# Fitting an antibody to a bacterial GIY-YIG domain

A loop phenylalanine stood out on the target, a bacterial GIY-YIG domain-containing protein. Both chains of the starting antibody Fv rested aromatic rings against it, within a site rich in lysines and arginines. All structures and binding effects described here were predicted by computer rather than measured at the bench.

Target: MPNNERATAENLHHVYILKCSDGKSYTGCTNNLSNRLARHRKGQVHFTKSRLPVELITYITFNDKYKAYQFEKYLKSGSGRAFMNKRLI

Starting antibody: VH: EVQLVESGGGLVQPGGSLRLSCAASGFTLDDYSMHWVRQATGKGLEWVSGIDTSGATEYPDSVKGRFTISRENAKNSLYLQMNSLRAGDTAVYYCARFESMPGDDTYEYDVWGQGTTVTVSS VL: DIQMTQSPSTLSASVGDRVTITCRASQSIDDELAWYQQKPGKAPKLLIYKASTLQSGVPSRFSGSGSGTEFTLTISSLQPDDFATYYCKQFYTDITFGQGTKVEIK

Predicted complex (target, then binder):
């Protein structure tokens, strides 16, 4: 059986940033970025359905679910939004 | 000791307006998605507005154009401006923190206020 | 929008009973289903999210299962504190709640 030393697509978590039509961003976290982006583009995601089209600006990949979650929370904080605006988008 | 406290509910005539307030303590309100959820007497729960960490707002069709969600950093407070009120808007209104959970694409209400009652009577 | 239908509307049970509540979605919501508990005069409380994940601090007698359109909440041995109304909620698209299931003492 594979062990945790092998990082595979199933074990990767992506914190991603979209640019929305209102000029604002959306930050999310997913283990299946292509599926999640498809749902955004189809208008199936609450936070972005009224703000289409969306554009993937960047994503950061983690092999630890909780580090990805912590980074998502950071980017949503005041200091994280400042970092995001200056350095990532 | 995270808390949300709603206020501003009351009796109003159809076509009237009310402004609900929700004071947050124990956390910085702007770092979270915040929602209003209402419940008519003996009925289920209905989402009525949300504002995310970017400041983007969303509304269901039943209230769009009539309700406006906003927040004020200096007071760590969330607001719901309700205009053109109808009898169907009669409910207890909850302020709730809409938090991302560990796991992909998962958001849930982890903190709620005790609610404020709005009565729209003809 | 996605409609959530709960059954039964009301359930009478005794302390110690196994209780099962069902929730059906009008279309697939994958596992984007949560269960909330509400006592009279109180705000709802999150019990389960992502169909089967127990929220921190929730007793292990609560469990959730299902995916797609059919979901269940089970209380393995009903306690006095469990008499309440239970709501399912989806967030696959916009947020919708079920109509609720009231669990009453027999």
């Amino acid at each position: 059986m594979p062990n945790n030393e092998r990082a595979t697509a199933e074990n990767l978590h992506h914190v991603y940033i979209l640019k929305c039509s209102d000029g604002k961003s959306y930050t999310g976290c997913t283990n299946n970025l292509s599926n999640r982006l498809a749902r955004h583009r189809k208008g199936q995601v609450h936070f972005t359905k009224s703000r289409l089209p969306v554009e993937l600006i960047t994503y950061i990949t983690f092999n630890d679910k909780y580090k990805a979650y912590q980074f998502e929370k950071y980017l949503k904080s005041g200091s994280g939004r400042a970092f995001m605006n200056k350095r990532l988008i | 000791e995270v808390q949300l406290v709603e206020s501003g509910g009351g009796l109003v005539q159809p076509g009237g307006s009310l402004r609900l307030s929700c004071a947050a303590s124990g956390f910085t309100l702007d770092d979270y998605s915040m929602h209003w959820v209402r419940q008519a007497t003996g009925k289920g729960l209905e989402w009525v507005s949300g504002i995310d960490t970017s400041g983007a707002t969303e509304y269901p069709d039943s209230v769009k154009g009539r309700f406006t969600i906003s927040r004020e950093n200096a007071k760590n407070s969330l607001y719901l401006q309700m205009n053109s009120l109808r009898a169907g808007d009669t409910a207890v209104y909850y302020c709730a923190r809409f938090e991302s959970m560990p796991g992909d694409d998962t958001y849930e209400y982890d903190v709620w206020g005790q609610g404020t009652t709005v009565t729209v009577s003809s | 929008d996605i409609q959530m239908t709960q059954s039964p509307s009301t359930l009478s049970a005794s302390v110690g009973d196994r209780v099962t509540i069902t929730c059906r979605a009008s279309q697939s919501i994958d596992d984007e289903l949560a269960w909330y508990q509400q006592k009279p005069g109180k705000a709802p409380k999150l019990l389960i999210y992502k169909a089967s994940t127990l929220q921190s601090g929730v007793p292990s007698r609560f469990s959730g299962s299902g995916s797609g359109t059919e979901f269940t909440l089970t209380i393995s041995s009903l306690q006095p504190d469990d008499f309440a109304t239970y709501y399912c909620k989806q967030f696959y698209t916009d947020i919708t709640f079920g109509q609720g299931t009231k669990v009453e003492i027999k």

Numbering runs sequentially along each chain, without an antibody numbering scheme. Antibody residues carry the prefix VH or VL; target residues, such as that phenylalanine, Phe47, carry none. Each variant was compared with the baseline, the best design up to that point.

## The Phe47 loop and the basic side chains

The first variant combined VH Ser33Thr with VL Thr93Ser, and computed binding went up. VH position 33 still only grazed Phe47, while VL position 93 eased away from Gln44. Elsewhere, VH Ser54 settled against Lys24 and VH Ser100 gained a hydrogen bond to Glu72, so the benefit may have been indirect. Both changes entered the baseline.

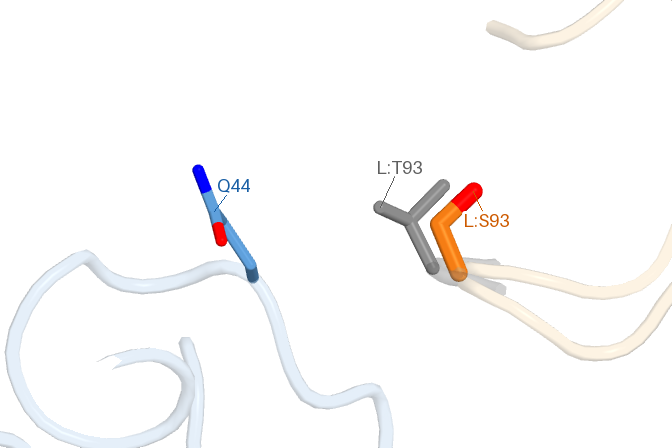
VL Thr93Ser beside Gln44, with the old side chain gray, the new one orange and the target blue. Throughout, dashed lines are the polar contacts of just the one model drawn; the text counts only contacts that most of the models share.

With VH Asp52Gly and VH Asp105Glu, computed binding fell sharply. VH Asp52 had touched Phe47 and formed a salt bridge with Arg51; VH Asp105 had paired with Arg36 and made a backbone hydrogen bond to Cys29. No reliable complex emerged to show what replaced these contacts, and the variant was dropped.

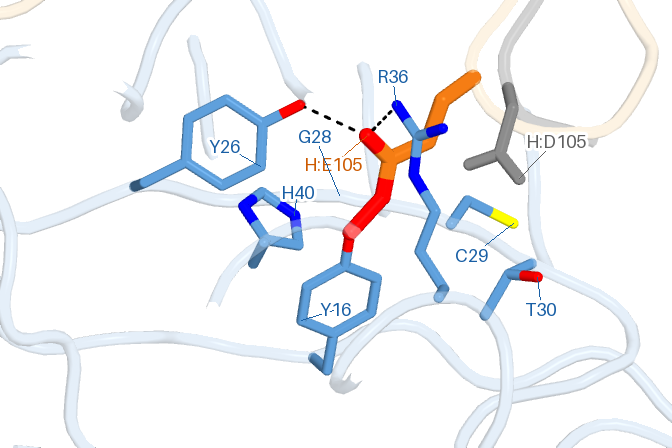
VH Asp105Glu among Tyr16, Tyr26, Cys29, Thr30, Arg36 and His40.

VH Asp52Ser with VH Glu99Gln also sent computed binding far down. The antibody could not be placed with confidence, but neutralizing the partners of Arg51 and Lys73 plausibly cost their salt bridges. The baseline stood.

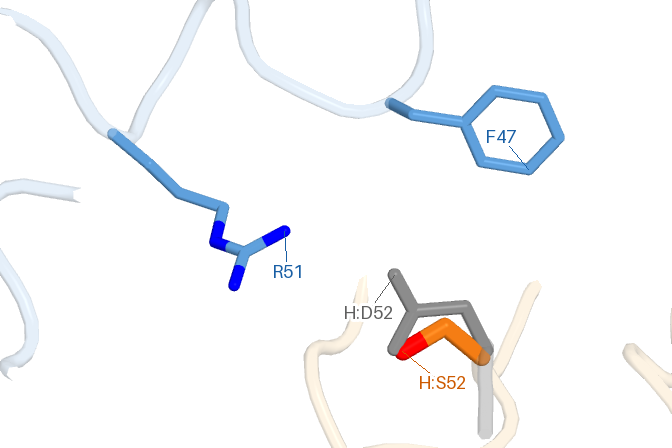
VH Asp52Ser near Phe47 and Arg51, overlaid on the earlier design's pose.

Pairing VH Asp31Asn with VL Tyr92Met lowered computed binding. The asparagine preserved contact with Ser77 and a hydrogen bond to the Gly78 backbone, but lacked the charge to pair with Arg81. The methionine still lay against Arg39, though the backbone hydrogen bond there disappeared. Either loss could have mattered, and neither change was kept.

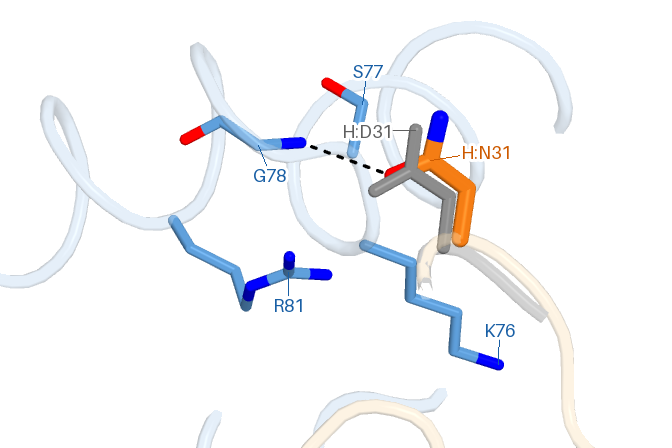
VH Asp31Asn beside Lys76, Ser77, Gly78 and Arg81.

VH Glu58Ser and VL Asp94Gly left computed binding about level. The glutamate's packing with His46 and hydrogen bond to Ser50 faded, as did the aspartate's bonds to His46 and Lys49. New contacts, VH Gly55 with Lys24 and VL Ile95 with His46, may have compensated. The baseline was retained.

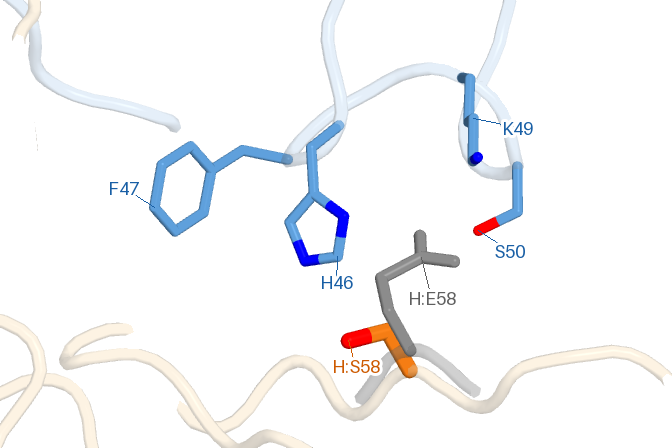
VH Glu58Ser beside His46, Phe47, Lys49 and Ser50.

After VH Asp105Arg and VL Asp94Ser, computed binding dropped steeply. The arginine gave up the Cys29 and Arg36 bonds and put positive charge near Arg36 and Arg39, while the serine barely reached His46 and Lys49. Since glycine had seemed tolerable at VL position 94, repulsion was the likelier cause. Both were discarded.

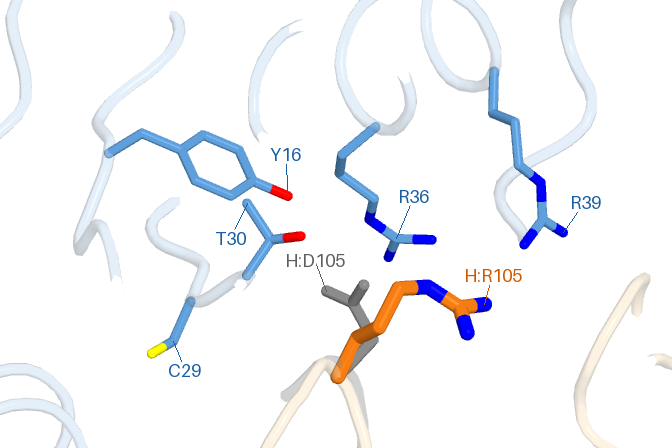
VH Asp105Arg among Tyr16, Cys29, Thr30, Arg36 and Arg39.

VH Ser54Thr plus VH Glu58Asp brought computed binding down. The threonine traded a hydrogen bond to Arg51 for one from its backbone to Lys24. The aspartate, a carbon shorter than glutamate, lost close contact with His46 and Ser50. Neither was adopted.

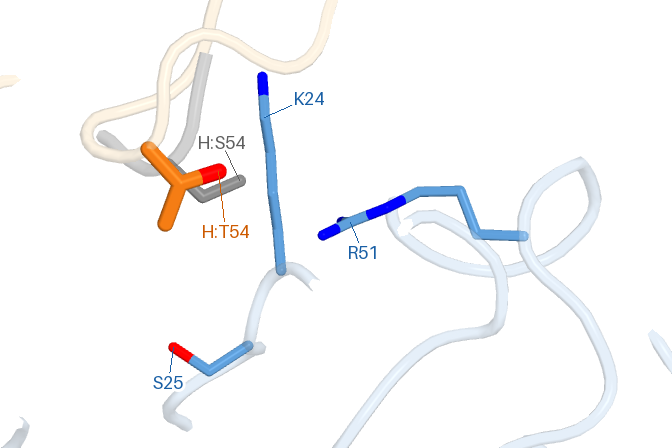
VH Ser54Thr near Lys24, Ser25 and Arg51.

The neighboring changes VH Asp30Asn and VH Asp31Glu produced a large fall in computed binding. Both aspartates had formed salt bridges with Arg81. Removing one charge and extending the other may have spoiled that arrangement, although the variant's pose was too uncertain to tell. It was set aside.

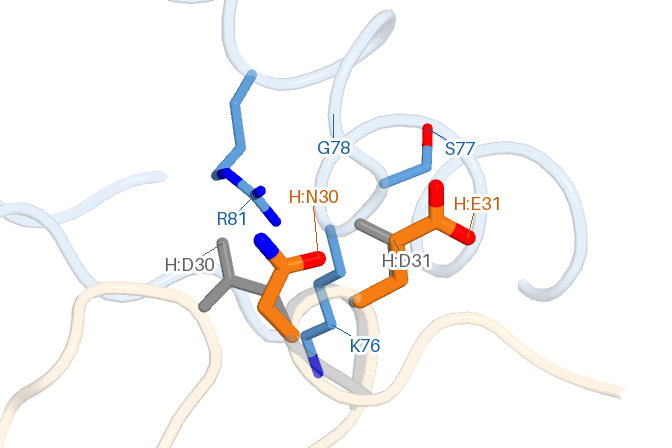
VH Asp30Asn and VH Asp31Glu near Lys76, Ser77, Gly78 and Arg81, overlaid on the earlier pose.

When VH Asp52Tyr accompanied VH Tyr107Ala, computed binding plunged, leaving no dependable pose. A bulky ring replaced the acid facing Arg51, while alanine removed a ring that had touched Phe47 and a hydroxyl suited to the hydrogen bonds with Glu72 and Lys76. The baseline held.

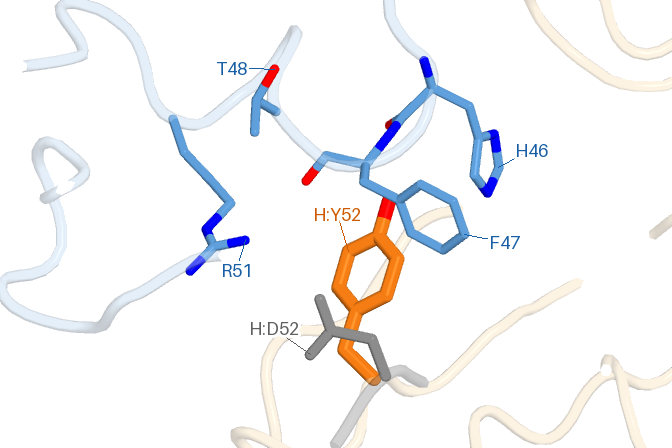
VH Asp52Tyr near His46, Phe47, Thr48 and Arg51, overlaid on the earlier pose.

## Aromatic contacts and the Ser25 strand

VH Met101Leu together with VL Phe91Glu raised computed binding. The leucine, like the methionine, only brushed Tyr69, and the glutamate surrendered packing against His46 and Phe47 without finding a steady partner. These local contacts did not explain the gain. Elsewhere, VH Thr33 closed on Phe47, and VH Ser54 and VH Gly55 hydrogen-bonded to Ser25 and Lys24, although VH Asp30 lost its salt bridge. This variant became the baseline.

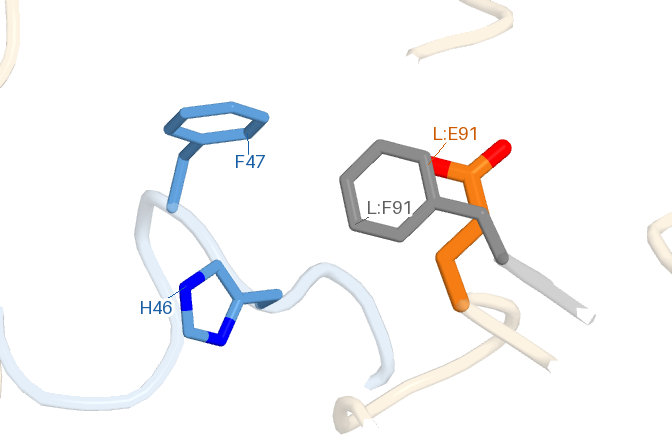
VL Phe91Glu beside His46 and Phe47.

With VH Asp52Arg and VH Ala56Asn, computed binding went far down. Both original residues had contacted Arg51. An arginine replacing its acidic partner would be expected to repel it, though no trustworthy pose confirmed this. The pair was rejected.

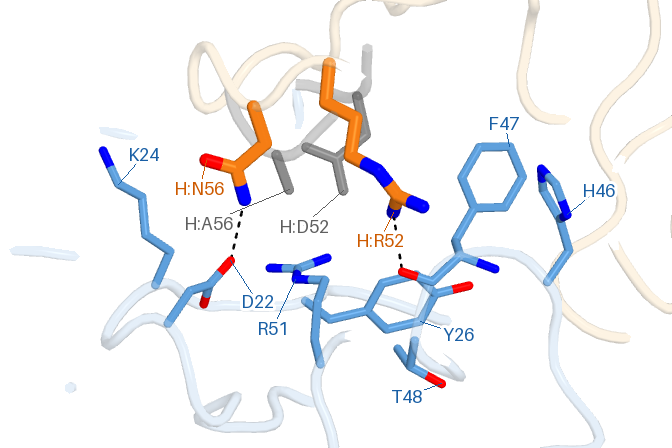
VH Asp52Arg and VH Ala56Asn among Asp22, Lys24, Tyr26, His46, Phe47 and Arg51.

VH Ser54Ala and VL Tyr92Glu reduced computed binding. Alanine, lacking a hydroxyl, lost the hydrogen bond to the Ser25 backbone. The glutamate replaced tyrosine's contacts with Arg39 by a salt bridge, but VL Glu32 lost its own bridge to that arginine, suggesting that one acid merely displaced another. Neither change was carried forward.

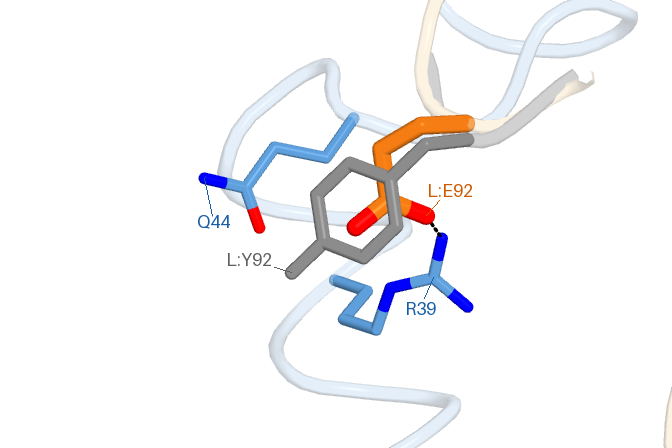
VL Tyr92Glu near Arg39 and Gln44.

Combining VH Ser54Asp with VH Glu99Tyr cut computed binding heavily. The aspartate kept the Ser25 bond and leaned on Lys24; the tyrosine exchanged a salt bridge with Lys73 for hydrogen bonds to Tyr69 and Lys73. That exchange, or VL Ser93 losing Gln44 and Lys49, may have outweighed the new contacts. The baseline remained.

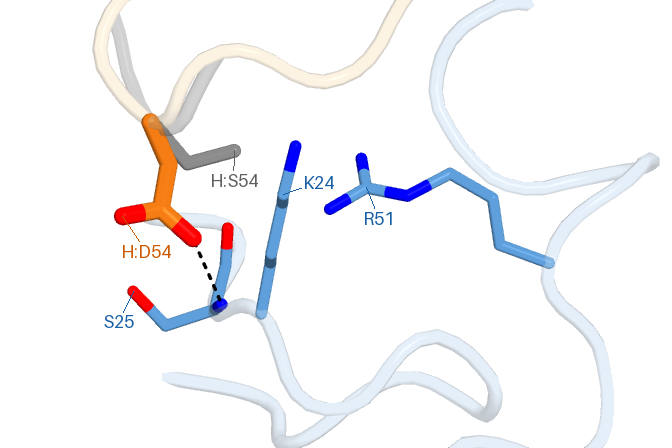
VH Ser54Asp beside Lys24, Ser25 and Arg51.

For VH Ser100Tyr with VH Tyr107Lys, computed binding fell a long way. The serine had hydrogen-bonded to Tyr69 and Glu72, and the original tyrosine to Tyr26 and Lys76 while touching Phe47. Crowding and lost aromatic packing were possible causes, but the modelled placement was unreliable. Both changes were abandoned.

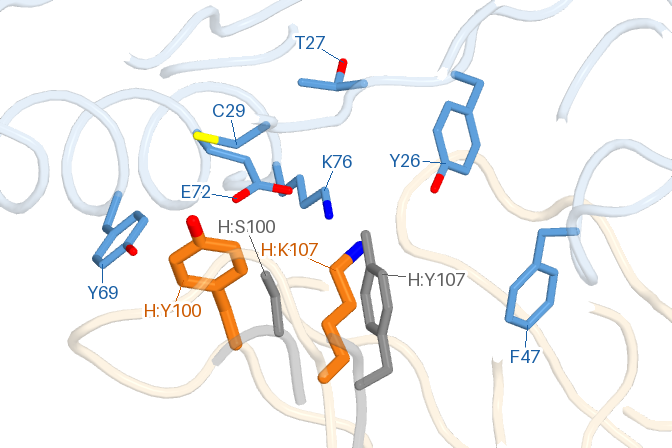
VH Ser100Tyr and VH Tyr107Lys among Tyr26, Phe47, Tyr69, Glu72 and Lys76.

VH Thr33Glu and VH Glu58His moved computed binding down. The new glutamate maintained contact with Phe47, and the histidine swapped the Ser50 hydrogen bond for packing against His46 and Phe47. Meanwhile, VL Ser93 and VL Ile95 lost their hold on this loop, perhaps offsetting that packing. The variant was not kept.

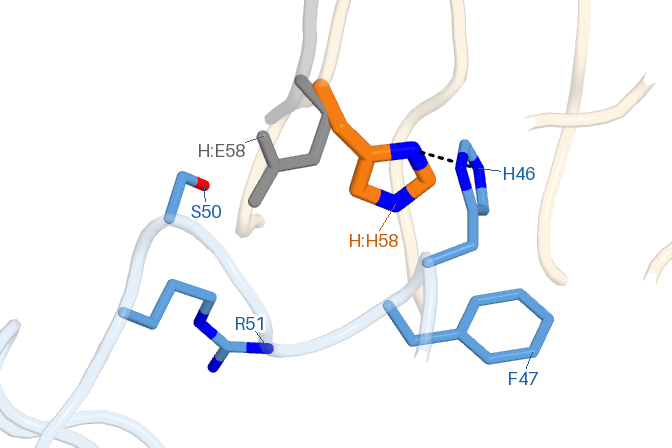
VH Glu58His beside His46, Phe47, Ser50 and Arg51.

## Around the Lys65 helix and Ser50

On introducing VH Tyr32His and VH Gly103Glu, computed binding rose. The histidine gave up a faint contact with Lys73. Where glycine had scarcely reached Cys29 and Lys65, glutamate formed a salt bridge with Lys65, and neighboring VH Asp104 gained contacts with His13 and Asn31. The added charge pair was a plausible explanation, though it was not tested alone. Both changes joined the baseline.

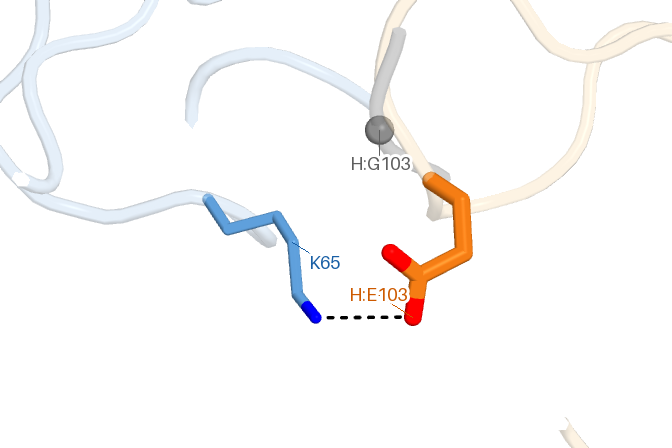
VH Gly103Glu beside Lys65.

VH Glu58Asp with the reversion VH Leu101Met made no appreciable difference to computed binding. The shorter acid lost the Ser50 hydrogen bond, VH position 101 still skimmed Tyr69, and VH Ser100 gained a bond to Lys76. This suggested some latitude at both changed positions, and the baseline stayed.

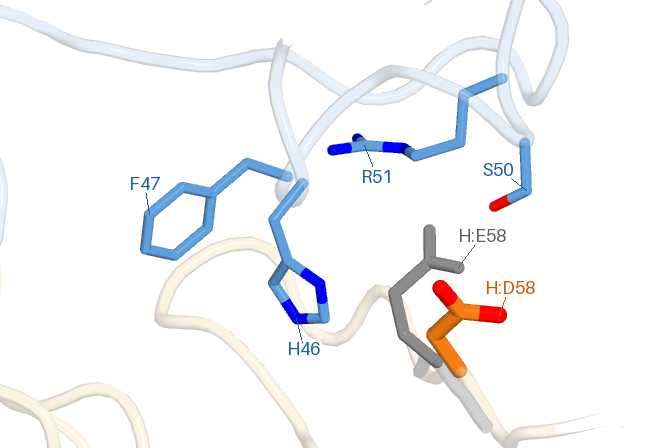
VH Glu58Asp near His46, Phe47, Ser50 and Arg51.

## The interface as a whole

The best design carried VH Tyr32His, VH Ser33Thr, VH Met101Leu, VH Gly103Glu, VL Phe91Glu and VL Thr93Ser. Its computed binding was far above that of the start, and its interface was predicted with confidence.

Final antibody: VH: EVQLVESGGGLVQPGGSLRLSCAASGFTLDDHTMHWVRQATGKGLEWVSGIDTSGATEYPDSVKGRFTISRENAKNSLYLQMNSLRAGDTAVYYCARFESLPEDDTYEYDVWGQGTTVTVSS VL: DIQMTQSPSTLSASVGDRVTITCRASQSIDDELAWYQQKPGKAPKLLIYKASTLQSGVPSRFSGSGSGTEFTLTISSLQPDDFATYYCKQEYSDITFGQGTKVEIK

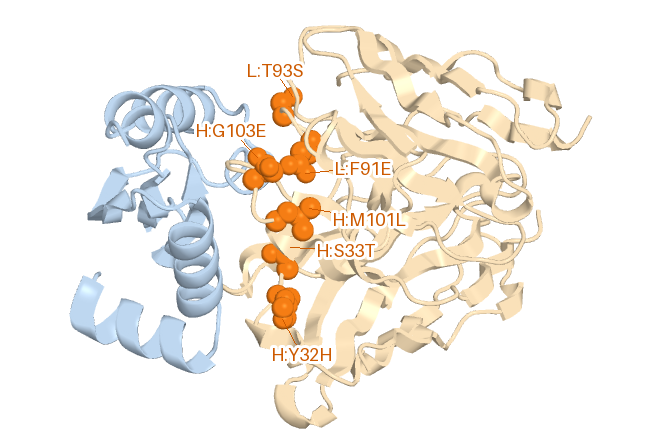
The final complex, with the target pale blue, the antibody pale orange and side chains that differ from the start as orange spheres.

The predictions favored acids facing the target's basic residues: VH Asp31 at Arg81, VH Asp52 at Arg51, VH Glu103 at Lys65, VH Asp105 at Arg36 and VL Glu32 at Arg39. They also favored packing around Phe47 by VH Thr33, VH Phe98 and the hydrogen-bonding VH Tyr107, with VH Trp47 and VL Ile95 against His46. Serine at VH position 54 and tyrosine at VL position 92 were preferred, whereas VH positions 58 and 101 appeared more forgiving.

Because changes came in pairs, these individual preferences remained inferences. The predictions argued against neutralizing, reversing or lengthening the aspartates paired with arginines, replacing VH Glu99, or removing the ring of VH Tyr107.